Biochemist: The target is the enamine deaminase RidA from Actinomycetes: MTLQKTFDNPAAVPPPAGSFSHVVRLGLGGDDALLFVSGQVALDADGRVVGPADMRAQARHVMESLAAILAAHGGTLADVVNIRSFVTDMGLLAEYAEVRRGYFSGPPPSSTTVEVSRLFRDSALLEVEITAAVTGGQGA

The starting binder is a nanobody, numbered sequentially along its chain: EVQLVESGGGLVQPGRSLTLSCAASGFTVSTNVLGWYRQAPGKQRELVAAIWKETINYADSVKGRFTISRDNAKNSIYLQMNSLRPEDTALYYCAASSYFTGKRYWGQGTQVTVSS

Predicted structure:
């Protein structure tokens, strides 16, 4: 069995800051696929952190980046099945959770949230990685 | 309740242009993910262009030749196809993913044939 794999960096977000792809599409047959999306940090087009010291601003930016990457592949945040969140300060978790809740309305994805010592930008408070399952089925 | 109706397909010579339209009813194009897909005979259906809010994406094979756009007042999206090639021959589908529910909807397709 040969799996179809597509490696992509959608123009909707800044280019990767290193040797990785923003998203890998793994075909499951027909129009169905899994999307593996690299962790997103709130970076502007110049690679600077948006909203230093502002978890709500960073969370909004991260969720919008994830949504844009999925949209480039015809998906939405409702297609997310797993979400992994990395924060630098659990004292700010409630702010992140409140923003995140506004982006999910159906059954929530499986989830891990952990505190880490540092992210790859000093002022980054949050990094979020997702896996999404997109289907080509007709609405029902 | 949700309907997507494509139009604008046809037979056209290489190098010419066509504009496809997709009229949506039962949901709003301005707040949801919409896109154009195509399926050539014997091939898998592939994404051609997608639009969500201010975000637009194109398949590499059509970048620079095709333009997706949205008209919120008419609740419609369009695909302007310039410099058409025989390889663009396919059944073109409009598709939508509801941002809120994640439900996916397909139109019935419109045929585009590029041939001398």
């Amino acid at each position: 069995m040969t799996l179809q794999k597509t490696f992509d960096n959608p123009a909707a977000v800044p280019p990767p800051a290193g040797s990785f792809s923003h998203v890998v599409r793994l075909g499951l047959g027909g129009d169905d696929a899994l999307l593996f999306v690299s962790g997103q940090v709130a970076l502007d087009a110049d690679g600077r952190v948006v909203g230093p010291a502002d978890m709500r601003a960073q969370a909004r930016h991260v969720m919008e980046s994830l949504a844009a990457i999925l949209a480039a592949h015809g998906g939405t945040l409702a297609d997310v099945v797993n979400i992994r969140s990395f924060v630098t300060d659990m004292g700010l978790l409630a702010e992140y959770a409140e923003v995140r809740r506004g982006y999910f309305s159906g059954p929530p994805p499986s989830s891990t949230t952990v505190e880490v010592s540092r992210l790859f930008r000093d002022s980054a408070l949050l990094e979020v990685e997702i896996t999404a399952a997109v289907t080509g089925g007709q609405g029902a | 309740e949700v309907q997507l109706v494509e139009s604008g397909g046809g037979l056209v010579q290489p190098g010419r242009s066509l504009t496809l339209s997709c009229a949506a009813s039962g949901f709003t194009v301005s707040t949801n993910v919409l896109g154009w897909y195509r399926q050539a005979p014997g091939k898998q259906r592939e994404l051609v262009a997608a639009i969500w809010k201010e975000t637009i994406n194109y398949a590499d094979s059509v970048k620079g030749r095709f333009t997706i756009s949205r008209d919120n007042a008419k609740n419609s999206i369009y695909l302007q196809m310039n410099s058409l090639r025989p390889e663009d021959t396919a059944l073109y589908y409009c598709a939508a993913s509801s941002y809120f529910t994640g439900k996916r909807y397909w139109g019935q397709g419109t045929q585009v044939t590029v041939s001398s």

Structural biologist: All structures and binding outcomes here are predictions from modelled complexes, not measurements.

Biochemist: Would you keep the binder variant Val33→Phe/Lys103→Ile or drop it?

Structural biologist: Drop it; predicted binding suffers. Val33 in CDR1 rests against target Ala71, Gly74 and Thr76, while Lys103 in CDR3 only grazes target Ala140. The variant has no reliable pose. Phenylalanine may be too bulky, but either substitution could be responsible.

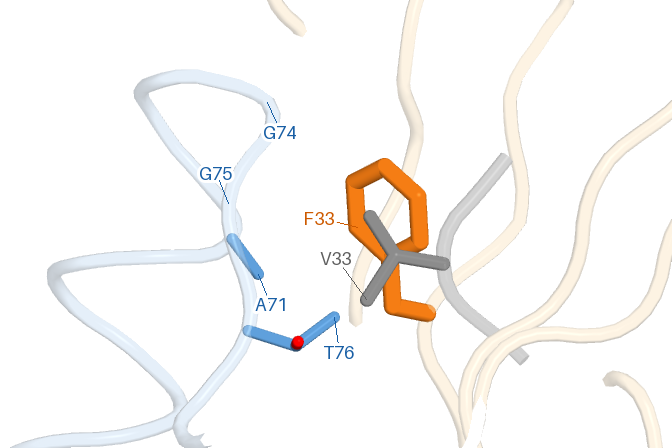
Val33→Phe, with the old side chain gray, the new one orange, and target Ala71, Gly74 and Thr76 blue. Here and below, any dashes link polar atoms that lie close in one sampled model; the discussion ignores those that don't recur across predictions.

Biochemist: Should I prioritize Ser97→Val/Tyr105→Phe when choosing binders to make?

Structural biologist: No, expected binding falls. In CDR3, Ser97 hydrogen-bonds to the backbone of target Gly74, and Tyr105 makes no lasting contact. Valine has no hydroxyl for that bond, a plausible cause, though the variant's placement is uncertain.

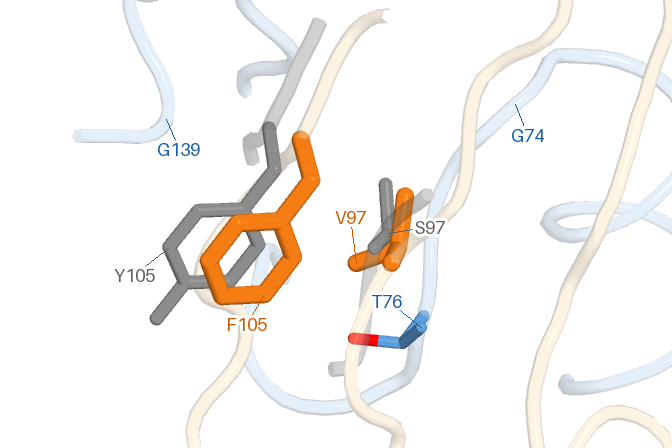
Ser97→Val/Tyr105→Phe with target Gly74, Thr76 and Gly139.

Biochemist: Does Val33→Ile/Thr55→Tyr strengthen binding?

Structural biologist: No, modelled binding gets weaker. Both side chains grow: Val33 beside target Ala71, and Thr55, in CDR2, against target Ala12 and Ala68. With no dependable pose, this trial cannot separate their effects.

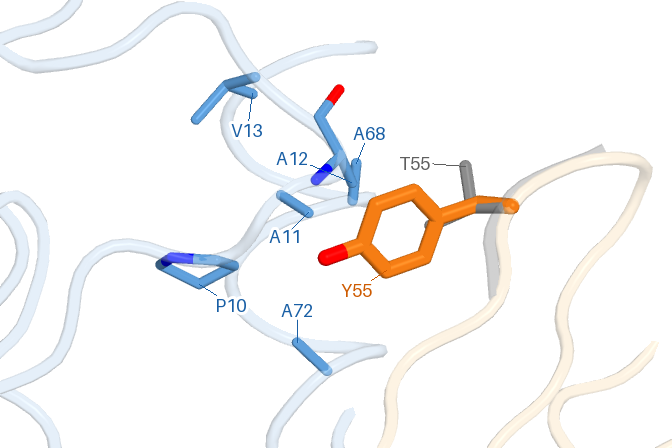
Thr55→Tyr overlaid on the parent pose, near target Ala12, Ala68 and Ala72.

Biochemist: Would you keep Phe100→Asp?

Structural biologist: Keep it; predicted binding improves, and it joins the parent sequence. Phe100 in CDR3 leans on target Ser105 and hydrogen-bonds to it through its own backbone. Aspartate keeps the bond and loses the packing, so the ring seems dispensable. A polar side chain may better suit this loop.

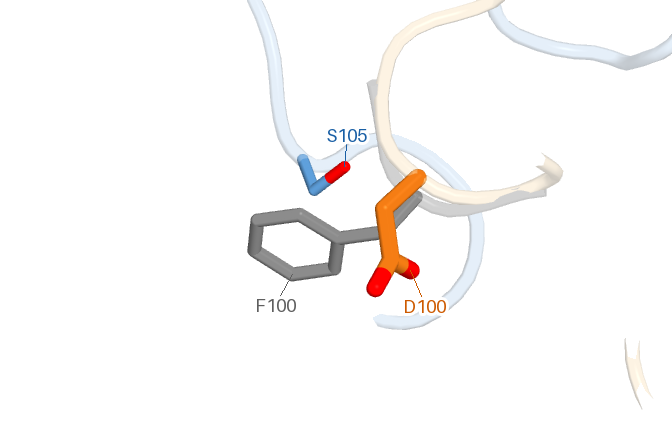
Phe100→Asp beside target Ser105.

Biochemist: Should I prioritize Trp52→Phe/Arg104→Thr?

Structural biologist: No, computed binding falls sharply. Trp52 in CDR2 covers target Ala67, Ala68 and Ala71, whose small side chains leave room for a broad ring on the helix. Arg104 in CDR3 bonds to the target's Gly74 backbone. Smaller replacements could compromise both contacts, but no clear pose emerges.

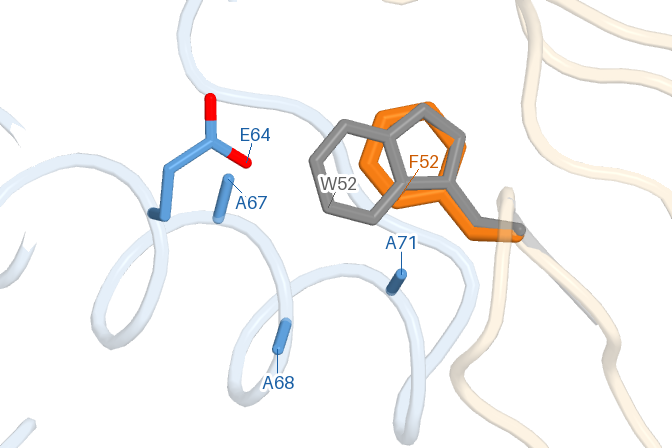
Trp52→Phe overlaid on the parent pose, with target Ala67, Ala68 and Ala71.

Biochemist: Does Ser97→Arg/Gly102→Leu strengthen binding?

Structural biologist: No, it is predicted to be much weaker. Ser97 bonds to target Gly74, and Gly102 in CDR3 skims target Thr76, Ala78 and Asp79. Two larger side chains may crowd this close approach, although the variant's contacts are unresolved.

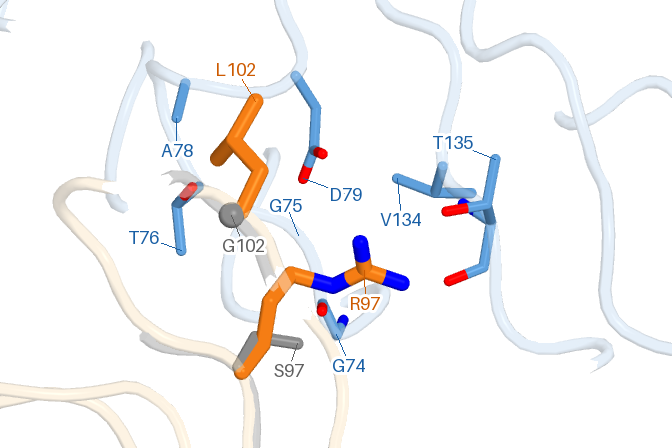
Ser97→Arg/Gly102→Leu overlaid on the parent pose, with target Gly74, Thr76 and Asp79.

Biochemist: Would you keep or drop Arg104→Gln?

Structural biologist: Drop it; expected binding suffers badly, and the binder has no settled position. Glutamine can donate hydrogen bonds too, so I infer that arginine's reach or positive charge matters in engaging the target backbone at Gly74.

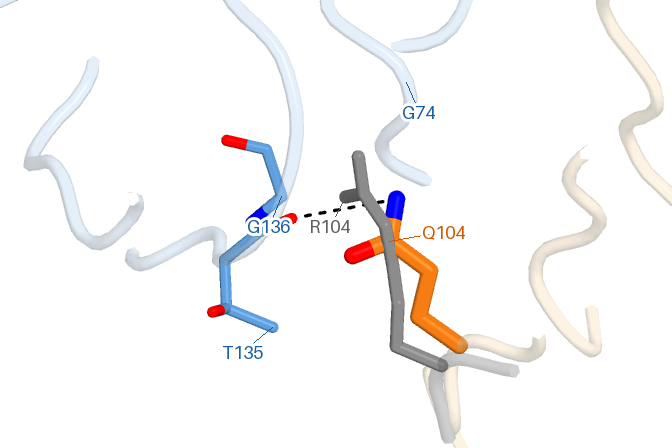
Arg104→Gln with target Gly74, Thr135 and Gly136.

Biochemist: Does Lys53→Asn deserve priority?

Structural biologist: No, predicted binding falls steeply. Lys53 in CDR2 forms a salt bridge with target Glu64. Asparagine is shorter and neutral, which probably explains why the variant lacks a convincing pose.

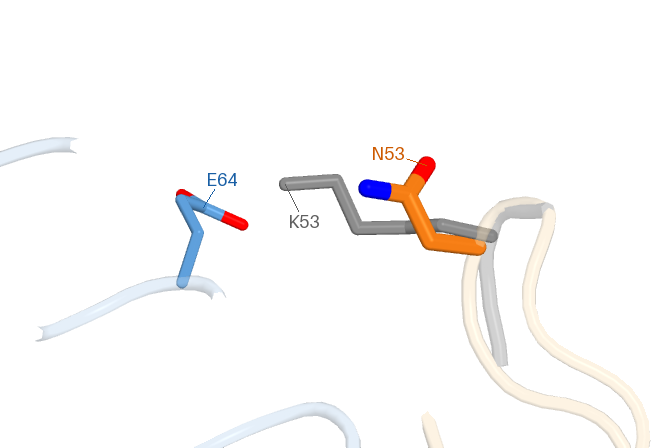
Lys53→Asn overlaid on the parent pose, beside target Glu64.

Biochemist: Does Val33→Ile alone strengthen binding?

Structural biologist: No, modelled binding gets far weaker. One extra carbon leaves the binder without a trustworthy placement, suggesting that valine already fills the space against target Ala71, Gly74 and Thr76.

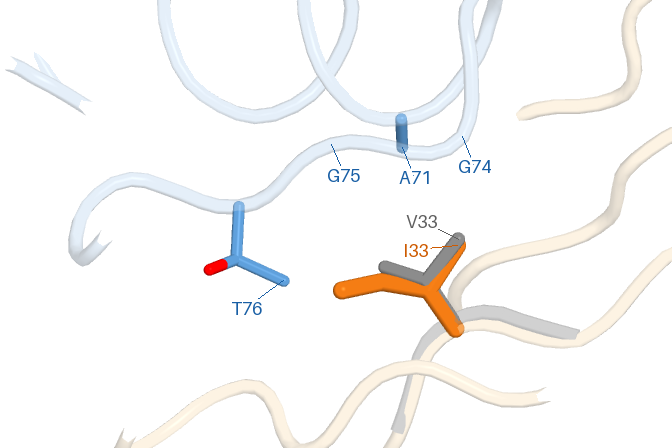
Val33→Ile overlaid on the parent pose, with target Ala71, Gly74 and Thr76.

Biochemist: Would you keep Lys53→Gly?

Structural biologist: Drop it; computed binding suffers heavily, and the pose is uncertain. Glycine may loosen CDR2, but what it shares with asparagine is an inability to form the salt bridge to target Glu64.

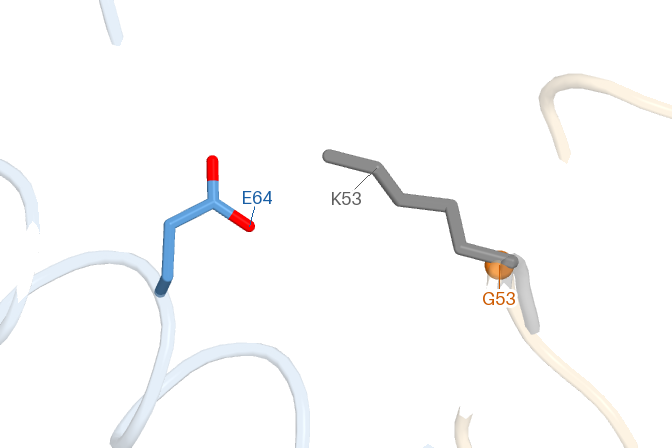
Lys53→Gly overlaid on the parent pose, beside target Glu64.

Biochemist: Should I prioritize Asn57→His/Ser97→Arg?

Structural biologist: No, expected binding drops a long way. Asn57 in CDR2 touches target Ala72 and bonds to its backbone, while Ser97 bonds to target Gly74. Larger residues may disrupt both, but the new contacts cannot be assigned, and neither substitution is tested alone.

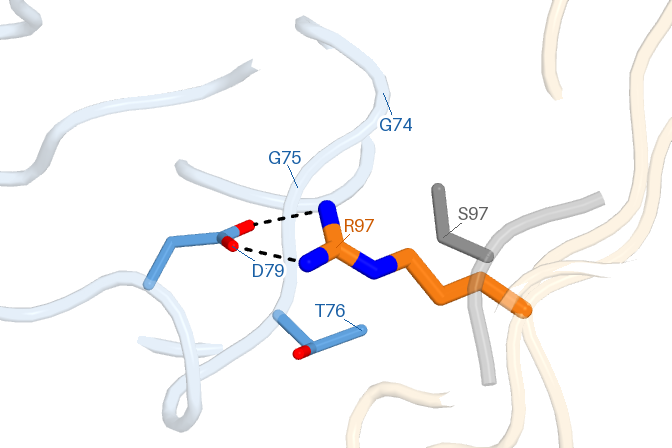
Ser97→Arg with target Gly74, Thr76 and Asp79.

Biochemist: Does Tyr99→Phe/Thr101→Arg strengthen binding?

Structural biologist: No, predicted binding is far weaker. In CDR3, Tyr99 lies against target Thr76 and Thr101 brushes target Ala78. Without a credible pose, I cannot tell whether the missing hydroxyl or the added bulk and charge is responsible.

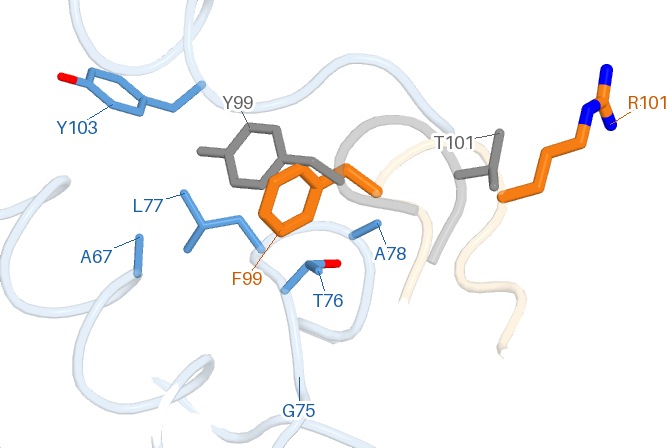
Tyr99→Phe/Thr101→Arg overlaid on the parent pose, with target Thr76, Leu77 and Ala78.

Biochemist: Would you keep Thr55→Tyr on its own?

Structural biologist: Keep it; modelled binding improves greatly, and it enters the parent sequence alongside Asp100. Tyrosine retains threonine's contacts with target Ala12 and Ala68, and also reaches target Glu64, adding packing and a hydrogen bond. The ring probably covers this surface more fully.

Elsewhere, binder Arg104 switches its backbone partner from target Gly74 to Thr135, and binder Glu54 comes near target Glu64, a potential repulsion. The earlier Val33→Ile/Thr55→Tyr loss now looks attributable to the isoleucine.

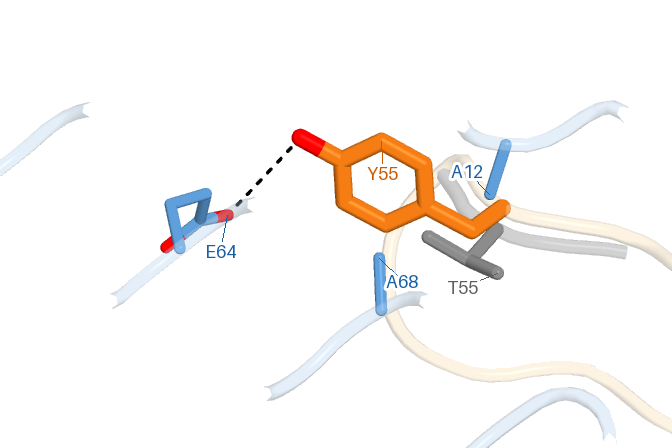
Thr55→Tyr with target Ala12, Glu64 and Ala68.

Biochemist: Should Val33→Gln/Lys53→Tyr be a priority?

Structural biologist: No, computed binding falls sharply, with no well-defined pose. Glutamine puts a longer, polar side chain into valine's place by target Ala71, and tyrosine removes the charge paired with target Glu64. Either could account for the loss.

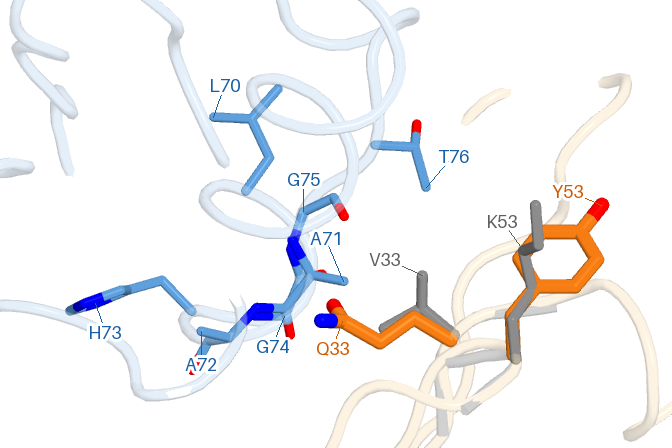
Val33→Gln/Lys53→Tyr overlaid on the parent pose, with target Ala71, Gly74 and Thr76.

Biochemist: Does Tyr55→Trp strengthen binding?

Structural biologist: No, it is expected to be much weaker. Tryptophan still touches target Ala12 and Ala68 but loses both the packing and the bond with target Glu64. Binder Asn57 regains its bond to target Ala72 and binder Trp106 meets target Gly139, apparently without compensating. The double ring may fit poorly.

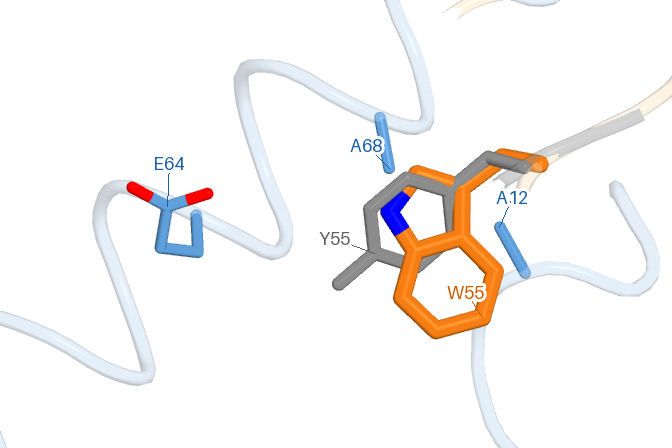
Tyr55→Trp with target Ala12, Glu64 and Ala68.

Biochemist: Would you keep Asn57→Phe/Arg104→Leu?

Structural biologist: Drop it; predicted binding suffers severely. In the parent sequence, Asn57 now sits against target Pro10 and Ala72, while Arg104 bonds to the target's Thr135 backbone and touches its Gly136. Hydrophobic side chains cannot supply such bonds, a possible cause, though the variant cannot be placed reliably.

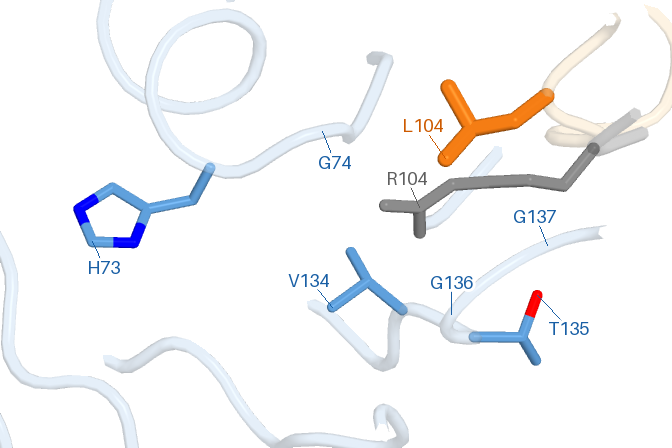
Arg104→Leu with target Gly74, Thr135 and Gly136.

Biochemist: Should I prioritize Tyr55→His?

Structural biologist: There's no particular reason to; modelled binding is about the same, so Tyr55 stays. Histidine keeps the contacts with target Ala12 and Ala68 but not Glu64. Binder Glu54 no longer sits near that glutamate, and binder Arg104 returns to target Gly74.

Tyrosine's hydrogen bond therefore seems optional. Histidine and tryptophan touch the same residues yet fare very differently, so those contacts don't explain the gap; ring size might.

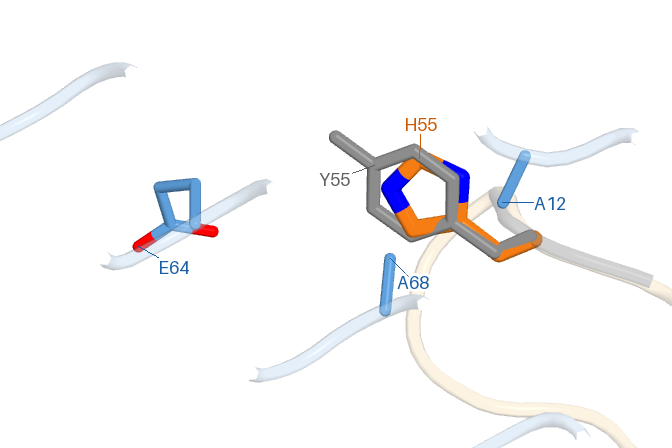
Tyr55→His with target Ala12, Glu64 and Ala68.

Biochemist: Does Arg104→Lys/Tyr105→Phe strengthen binding?

Structural biologist: Yes, predicted binding strengthens, and both substitutions carry forward. Lysine keeps the positive charge and the contact with target Gly136, while bonding to the backbone of target Gly74 instead of Thr135. Phe105, like the tyrosine, has no persistent target contact, and binder Ala50 loses its contact with target Ala72. Lysine may suit that backbone better, but this trial doesn't isolate it.

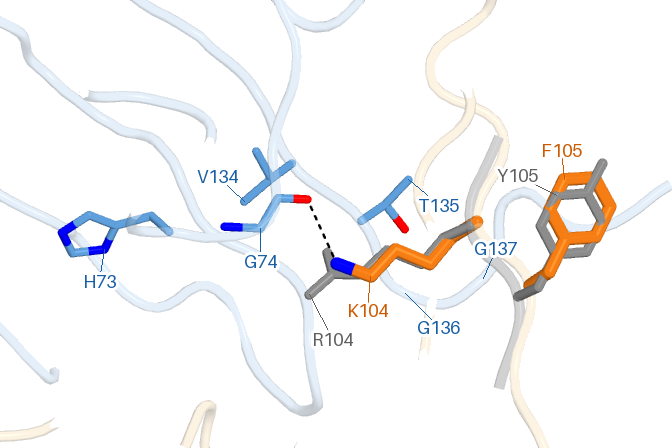
Arg104→Lys/Tyr105→Phe with target Gly74, Thr135 and Gly136.

Biochemist: Which design comes out best overall?

Structural biologist: The one carrying Thr55→Tyr/Phe100→Asp/Arg104→Lys/Tyr105→Phe. It has a confidently modelled interface and is predicted to bind far better than the start: EVQLVESGGGLVQPGRSLTLSCAASGFTVSTNVLGWYRQAPGKQRELVAAIWKEYINYADSVKGRFTISRDNAKNSIYLQMNSLRPEDTALYYCAASSYDTGKKFWGQGTQVTVSS

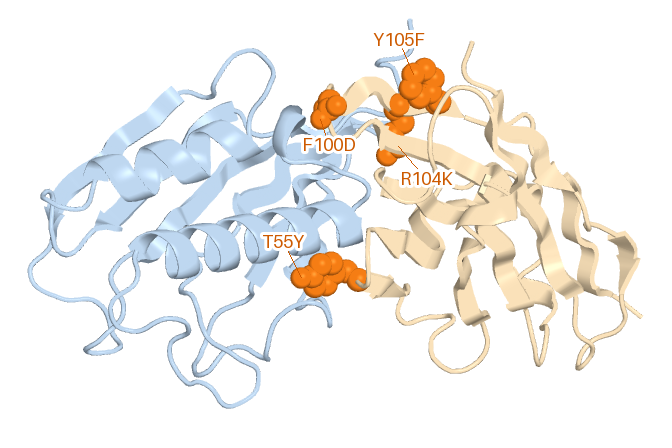
The whole final complex, with the target pale blue, the binder pale orange, and side chains that differ from the start as orange spheres.

Biochemist: What does this target want from a binder?

Structural biologist: The predictions favor a close fit over its alanine-rich helix, with hydrogen bonds to the backbone of nearby loops. On the binder, that means a compact valine at 33, a lysine at 53 to pair with target Glu64, and a single ring, tyrosine or histidine, at 55. Position 104 does best with a long, positive side chain, and aspartate is preferred to phenylalanine at 100.

They also support retaining binder Trp52 and Tyr99 for packing, and the small, polar Asn57 and Ser97 for backbone bonds, though these change only in paired substitutions. Framework Arg45 and Trp106 contact target Asp31 but go untested. Avoid extra bulk at 33, tryptophan at 55, and loss of the positive charge at 53 or 104.